Q: The target is a bacterial DJ-1/PfpI domain-containing protein.

Target sequence: MKKVAVHLVTGFEEIEAVTIIDVLRRANLEVTTVSMTASNEVTGAHQIPVIADVLFSEVEYSNIDALVLPGGMPGAKNLDEHEGLQQQITQFNHEQKLLGAICAAPLVFGHLGILKGKKAVCYPGFESELHGAEILKSPTAVSGNIVTGTGVGTALKFALQLVEELAGKEKSKQLAKAVLVE

Starting minibinder sequence: QVRYDFSILSGNGNLTTARQARDAFLYQLYQLRQQGASAEDIENLLRQADRELRRVRRQTRRSGRDTRRSQRDARAFRASIERLRRVLRQEQ

In silico complex, binder last:
Amino acid sequence: MKKVAVHLVTGFEEIEAVTIIDVLRRANLEVTTVSMTASNEVTGAHQIPVIADVLFSEVEYSNIDALVLPGGMPGAKNLDEHEGLQQQITQFNHEQKLLGAICAAPLVFGHLGILKGKKAVCYPGFESELHGAEILKSPTAVSGNIVTGTGVGTALKFALQLVEELAGKEKSKQLAKAVLVE
Amino acid sequence: QVRYDFSILSGNGNLTTARQARDAFLYQLYQLRQQGASAEDIENLLRQADRELRRVRRQTRRSGRDTRRSQRDARAFRASIERLRRVLRQEQ
Repeated sequence: MKKVAVHLVTGFEEIEAVTIIDVLRRANLEVTTVSMTASNEVTGAHQIPVIADVLFSEVEYSNIDALVLPGGMPGAKNLDEHEGLQQQITQFNHEQKLLGAICAAPLVFGHLGILKGKKAVCYPGFESELHGAEILKSPTAVSGNIVTGTGVGTALKFALQLVEELAGKEKSKQLAKAVLVE
Repeated sequence: QVRYDFSILSGNGNLTTARQARDAFLYQLYQLRQQGASAEDIENLLRQADRELRRVRRQTRRSGRDTRRSQRDARAFRASIERLRRVLRQEQ
């Protein structure tokens, strides 16, 4: 069973985060929600609190197959400033483990330099933060081990793309029909 | 016409670097777009961001703090502004 860490920080985008968590769990992936704060309770950008499964310090990232960043502001900025997360993202990229980010969150990858020569998408207006990337106009982009999405309106497609990378195309197609994307 | 505070994310309302102003710009851009703000509202933000970039550049030069890093951050802020202008023109 593939294990996915979905990272929640003050100001995260609630629709994106919950969509990612819900869809990945429908695919029978083991989703762990990680609080980037000192509390398991994390409040999103639109004041919806959620209870994360674990704190960042409690995660054994060597056991995690995919690292996923929901967007939102100030959420993406708070993720970008987290040095421990930066270290884990860099390690995941070195090992070619799956990295996902949606909306404003792809800026975290851009600032770390891991998008150089890669295809990526992000929330409109944030493209210059994706240092060295070729910006696509699609709802999602897959470039090696990195998956990106544009935002709230494409969160379901982004989550289904993660399912494809982790559980295969057939599983992703079945879920797309089941959740009425198709 | 709405006036934007480019120090809202820095915690220091009297001193703003190019990086801090860019971060505030991106934050306010996100808030406007997710709320469905008009192209005119976003253009107003862009005009104020242009003015703030010029102000920060003058201030760093007068203070003798026009470092290689500050110049790079100012170029990044300018790039963000110009990219958004292109996006807005394409959305029309």

A: All structures and outcomes here are computed rather than measured, with each substitution's effect inferred from how a structure prediction model scores the interface.

Q: What does the first step, p.Arg22Lys, do to the binder?

A: Arg22, in helix 1, rests against the target's Glu129 and forms a salt bridge with it. The substitution is predicted to boost binding greatly, and this design becomes the reference, the best so far and the basis for the next step. Lysine makes the same contacts, so they don't explain the gain, though its smaller charged tip may fit better.

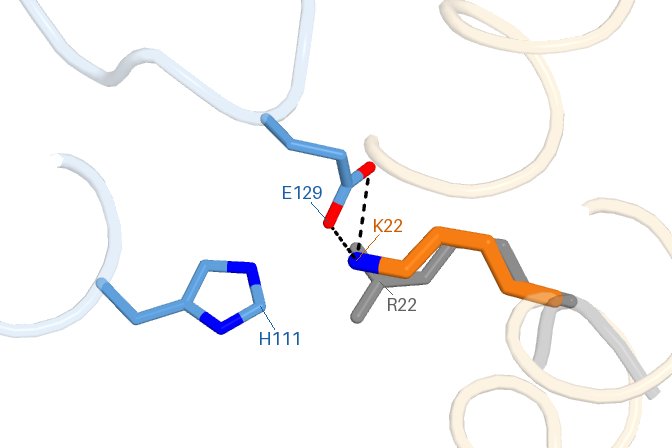
The p.Arg22Lys site, with the old side chain in gray, the new one in orange, and target residues His111 and Glu129 in blue. Dashes in these pictures mark polar contacts in a single prediction; only those that persist from model to model count as bonds in the text.

Q: What about p.Gln90Glu?

A: Gln90, in binder helix 3, has no lasting contact with the target. The variant is superior by the score and becomes the reference. Glu90 forms a salt bridge with the target's Lys137, so the benefit probably comes from adding a complementary charge with little change in size.

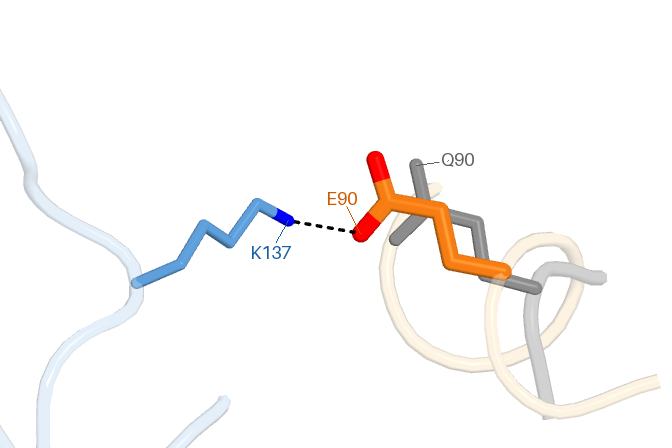
The p.Gln90Glu site with target residue Lys137.

Q: How does p.Arg33His fare?

A: Arg33, in binder helix 1, lies against the target's Tyr123. Computed binding goes down sharply, so arginine stays. Histidine touches the target's Tyr123 and Pro124, but contacts shift elsewhere: binder Glu90 loses its salt bridge, and binder Asp23 approaches the like-charged target Glu81. The shorter side chain may make the binder sit less favorably.

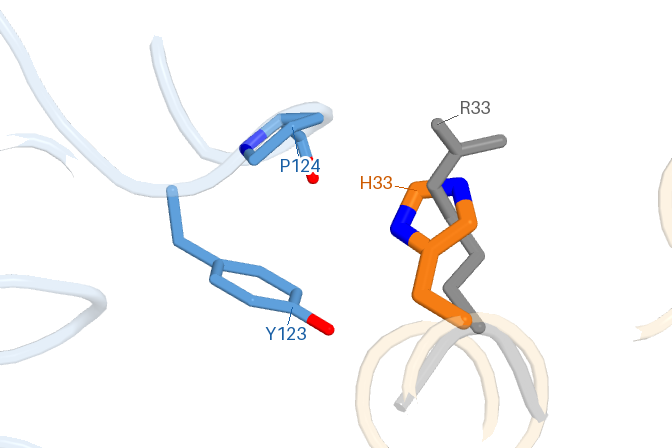
The p.Arg33His site with target residues Tyr123 and Pro124.

Q: And p.Tyr30Lys?

A: Tyr30, in binder helix 1, nestles among the target's Gly72, Met73, Cys103, Tyr123 and Phe126. The variant is far less likely to bind, by the model, and is dropped. It cannot be placed reliably on the target, so its contacts are unknown. A flexible, charged chain is presumably a poor replacement for an aromatic ring in this largely nonpolar pocket.

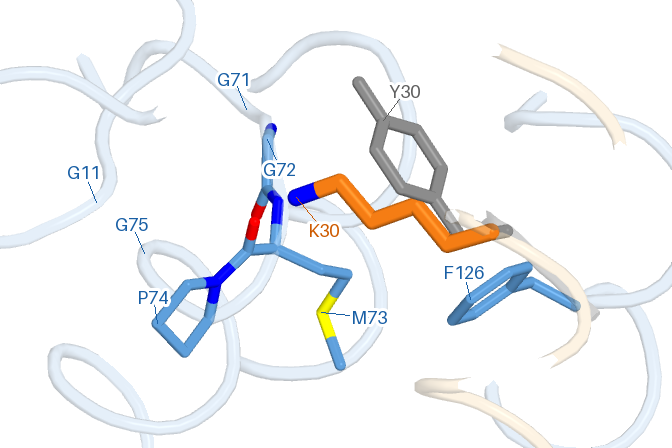
The p.Tyr30Lys variant laid onto the earlier design's pose, with target residues including Gly72, Met73, Pro74 and Phe126.

Q: What happens with p.Gln31Phe?

A: Gln31, in binder helix 1, only grazes the target's Met73. The result is far inferior by the score, so glutamine remains. Phenylalanine finds no steady partner, and binder Arg83 loses contact with target Gly125. These small changes don't explain so large a drop.

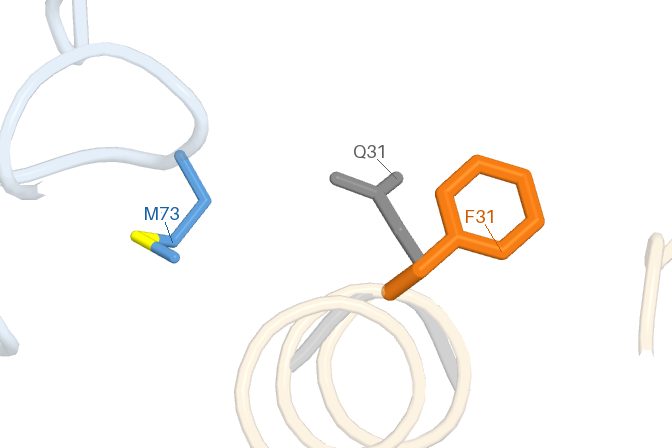
The p.Gln31Phe site with target residue Met73.

Q: What does p.Leu29Lys do?

A: Leu29, in binder helix 1, sits against the target's Gly125 and Phe126. Lysine is predicted to diminish binding severely and is not kept. The model finds no dependable arrangement for this complex. A likely cause is the cost of burying a charge where leucine meets an aromatic ring.

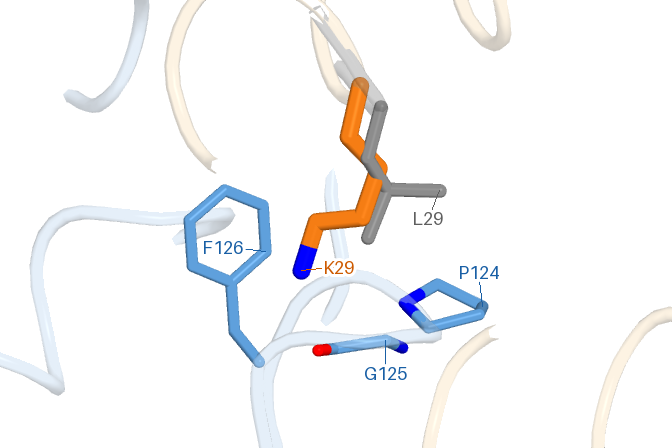
The p.Leu29Lys site with target residues Pro124, Gly125 and Phe126.

Q: How about p.Arg83Asn?

A: Arg83, in binder helix 3, touches the target's Gly125 and Glu127, forming a salt bridge with the latter. Computed binding goes up, and Asn83 joins the reference. It hydrogen-bonds to the target's Gly125 backbone and Glu127 and rests against Ser128, while binder Ser80 loses its hydrogen bonds to target Ser128 and Glu129. A short polar side chain seems to suit this surface better than a long charged one.

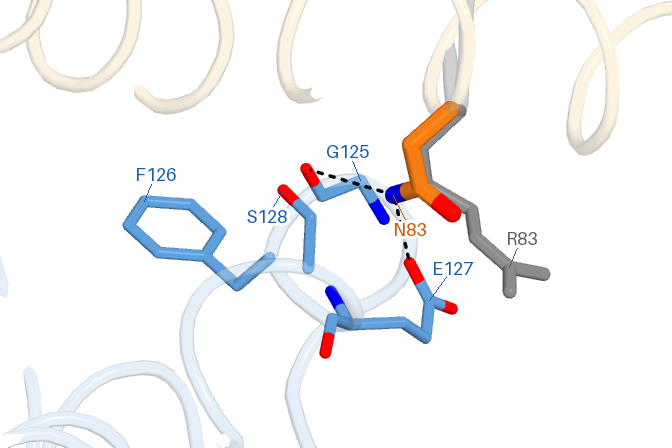
The p.Arg83Asn site with target residues Gly125 through Ser128.

Q: What comes of p.Gln31Asn?

A: Binder Gln31 still just brushes the target's Met73. Predicted binding is essentially unchanged, and the reference stands. The shorter amide has no stable target contact, which suggests that touching Met73 from here contributes little.

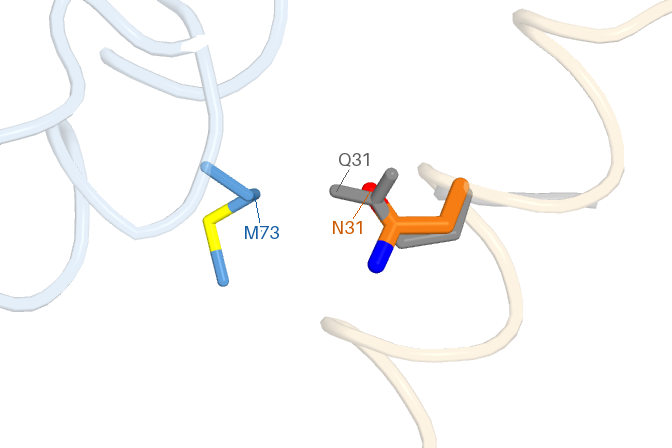
The p.Gln31Asn site with target residue Met73.

Q: And the step to p.Ser80Asn?

A: Ser80, in binder helix 3, now makes only faint contact with the target's Ser128 and Glu129. The two designs are about level by the score, so serine stays. Asparagine hydrogen-bonds to both residues and leans on Glu129, but those bonds may merely replace ones made with water.

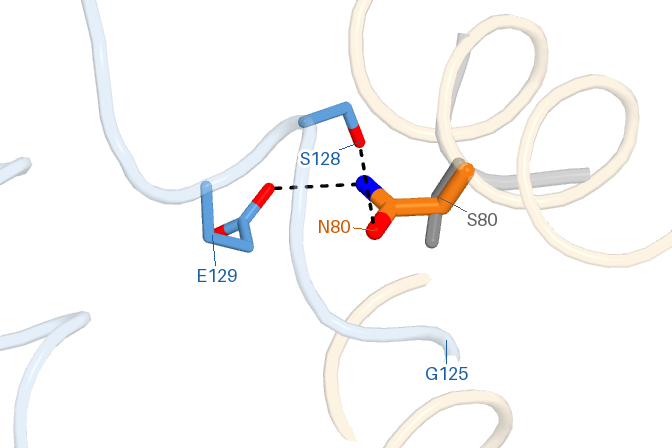
The p.Ser80Asn site with target residues Gly125, Ser128 and Glu129.

Q: What about p.Ser80Asp?

A: This replaces the same serine beside the target's Ser128 and Glu129. By the model, the variant is much less likely to bind, and it is set aside. Aspartate hydrogen-bonds to Ser128, while binder Lys22 and Leu29 lose their packing against target Glu129 and Phe126, respectively. Since the similarly sized asparagine is tolerated, repulsion from Glu129 is the likely problem.

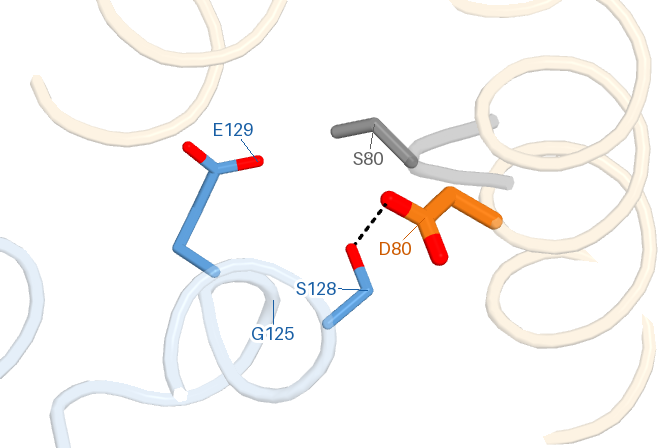
The p.Ser80Asp site with target residues Gly125, Ser128 and Glu129.

Q: How does p.Leu9Glu turn out?

A: Leu9, in a binder loop, scarcely reaches the target's Lys77. Computed binding holds about steady, and leucine is retained. Glutamate forms no lasting contact despite its complementary charge, and binder Leu29 slips off target Phe126. Position 9 appears to be peripheral.

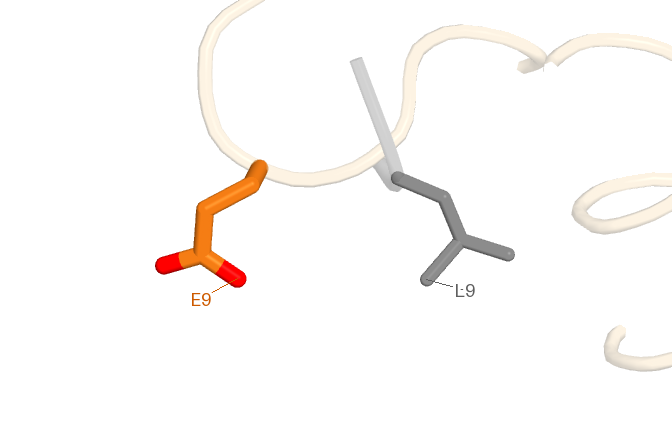
The p.Leu9Glu site, with the old binder laid onto the new pose and no target residue near enough to draw.

Q: What does p.Ser80Ala change?

A: It removes the hydroxyl from binder Ser80, which lightly touches the target's Ser128 and Glu129. The variant is about as likely to bind, by the model, so the reference holds. Alanine keeps both light contacts, though binder Leu29 again leaves target Phe126. The hydroxyl seems dispensable.

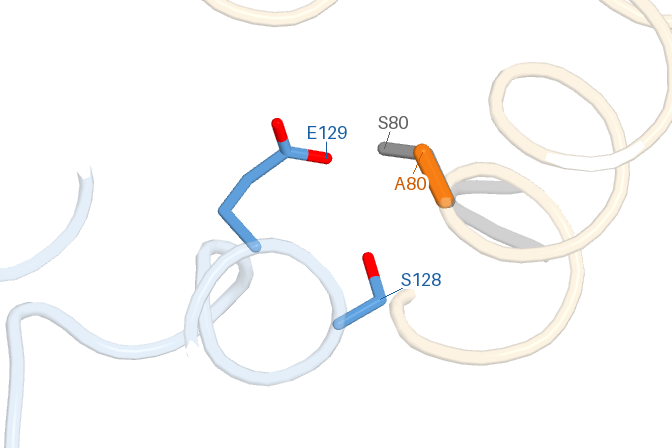
The p.Ser80Ala site with target residues Ser128 and Glu129.

Q: And p.Tyr27Phe?

A: Tyr27, in binder helix 1, lies against the target's Met73 and Pro74. The substitution is predicted to leave binding much the same and is not carried forward. Phenylalanine preserves both contacts, suggesting that the ring does the work on this nonpolar patch.

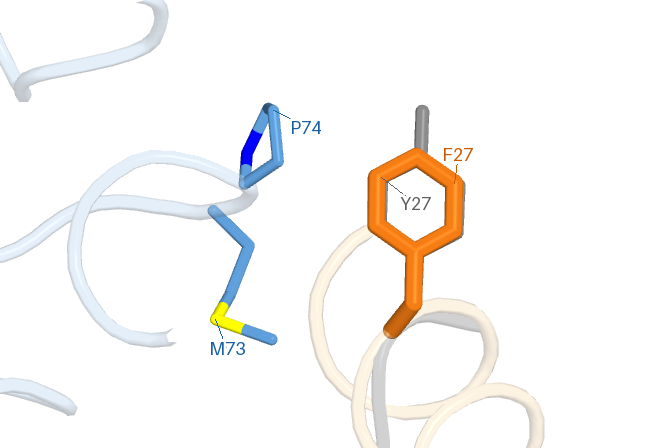
The p.Tyr27Phe site with target residues Met73 and Pro74.

Q: What is the effect of p.Lys22Tyr?

A: Binder Lys22 packs against the target's Glu129 and pairs with its charge. Tyrosine is far inferior by the score, so lysine stays. Tyr22 still touches Glu129 but offers a hydrogen bond, while binder Arg19 takes up a salt bridge with that glutamate. Among other shifts, binder Asp23 loses contact with target Lys77, and binder Asn83 loses its bond to the Gly125 backbone. A bulky neutral ring probably unsettles the fit more than the new contacts can repay.

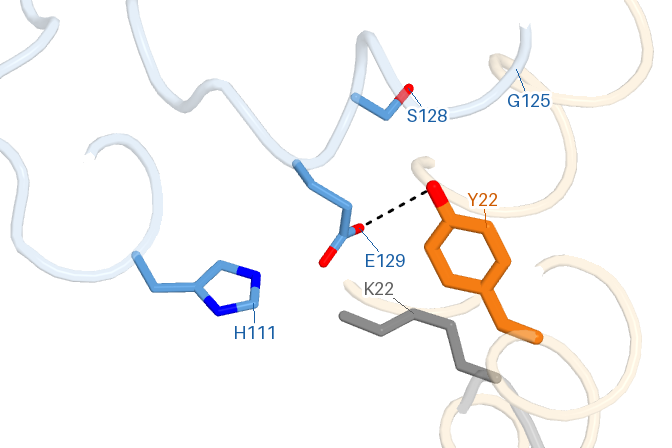
The p.Lys22Tyr site with target residues His111, Gly125, Ser128 and Glu129.

Q: How does p.Asn83Ile compare?

A: Binder Asn83 hydrogen-bonds to the target's Gly125 backbone and Glu127, and touches Ser128. Computed binding goes down steeply, and asparagine is kept. Isoleucine rests on Glu127 and Ser128 without those bonds. Binder Ser80 regains its hydrogen bonds, but binder Asp23 and Leu29 lose their packing against target Lys77 and Phe126. A branched hydrocarbon likely covers polar groups without satisfying them.

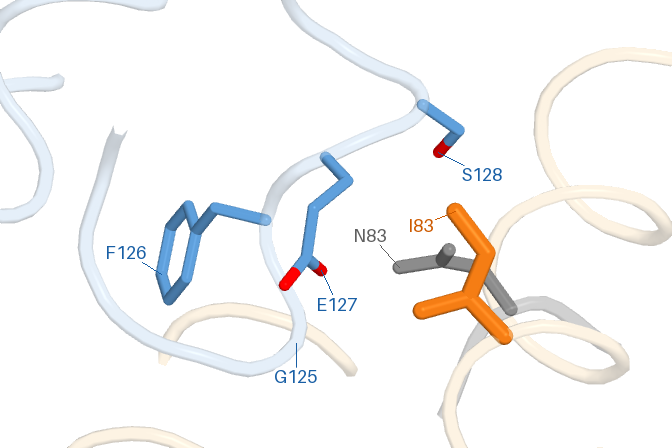
The p.Asn83Ile site with target residues Gly125 through Ser128.

Q: What about p.Asn83Thr?

A: This step replaces the same asparagine, bonded to the target's Gly125 and Glu127. The result is comparable by the score, leaving the reference in place. Threonine touches both residues without hydrogen-bonding to them, and binder Ser80 again bonds to target Ser128 and Glu129. Asparagine's particular bonds thus seem replaceable, and threonine's smaller size and polarity may be what separate it from isoleucine.

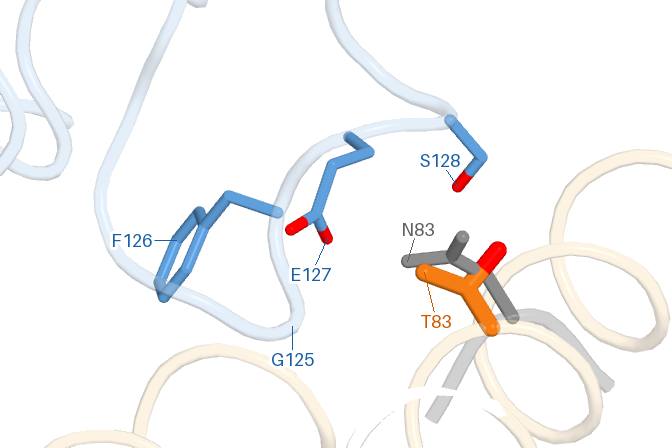
The p.Asn83Thr site with target residues Gly125 through Ser128.

Q: And p.Leu26Val?

A: Leu26, in binder helix 1, contacts the target's Phe126 and Glu129. Valine is predicted to diminish binding greatly, so leucine remains. Val26 reaches only Phe126, and binder Lys22 and Asp23 lose their packing against target Glu129 and Lys77, although binder Arg33 gains a hydrogen bond to the target's Pro124 backbone. Valine is probably too short to fill the space, and it is also less suited to a helix.

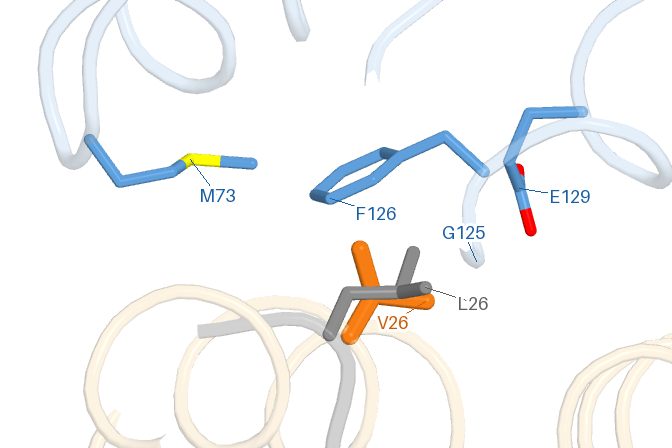
The p.Leu26Val site with target residues Met73, Gly125, Phe126 and Glu129.

Q: Which design ranks highest overall?

A: It is the one carrying p.Arg22Lys, p.Gln90Glu and p.Arg83Asn. It is far superior to the start by the score, and its interface is predicted with confidence.

Final sequence: QVRYDFSILSGNGNLTTARQAKDAFLYQLYQLRQQGASAEDIENLLRQADRELRRVRRQTRRSGRDTRRSQRDARAFRASIENLRRVLREEQ

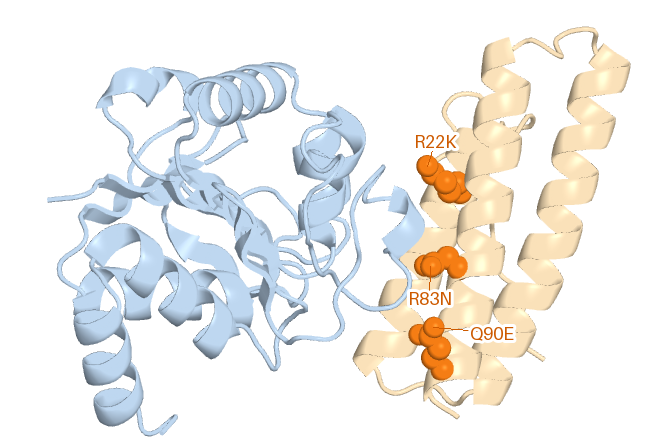
The whole final complex, with the target in pale blue, the binder in pale orange, and the side chains that differ from the start as orange spheres.

Q: What does this target want from a binder?

A: The predictions favor a nonpolar face on binder helix 1: Tyr30 in the pocket around the target's Cys103, Leu26 and Leu29 against target Phe126, and either tyrosine or phenylalanine at 27 over target Met73 and Pro74. Around that core, they favor binder Lys22 paired with target Glu129, binder Glu90 with target Lys137, and binder Arg33 against target Tyr123. Binder position 83 does best with a small polar residue, asparagine or threonine, while 80 accepts serine, alanine or asparagine.

On the binder, the predictions argue against lysine at 29 or 30, a shorter side chain at 26, histidine at 33, an aromatic ring at 22 or 31, isoleucine at 83, and a negative charge at 80 beside the target's Glu129.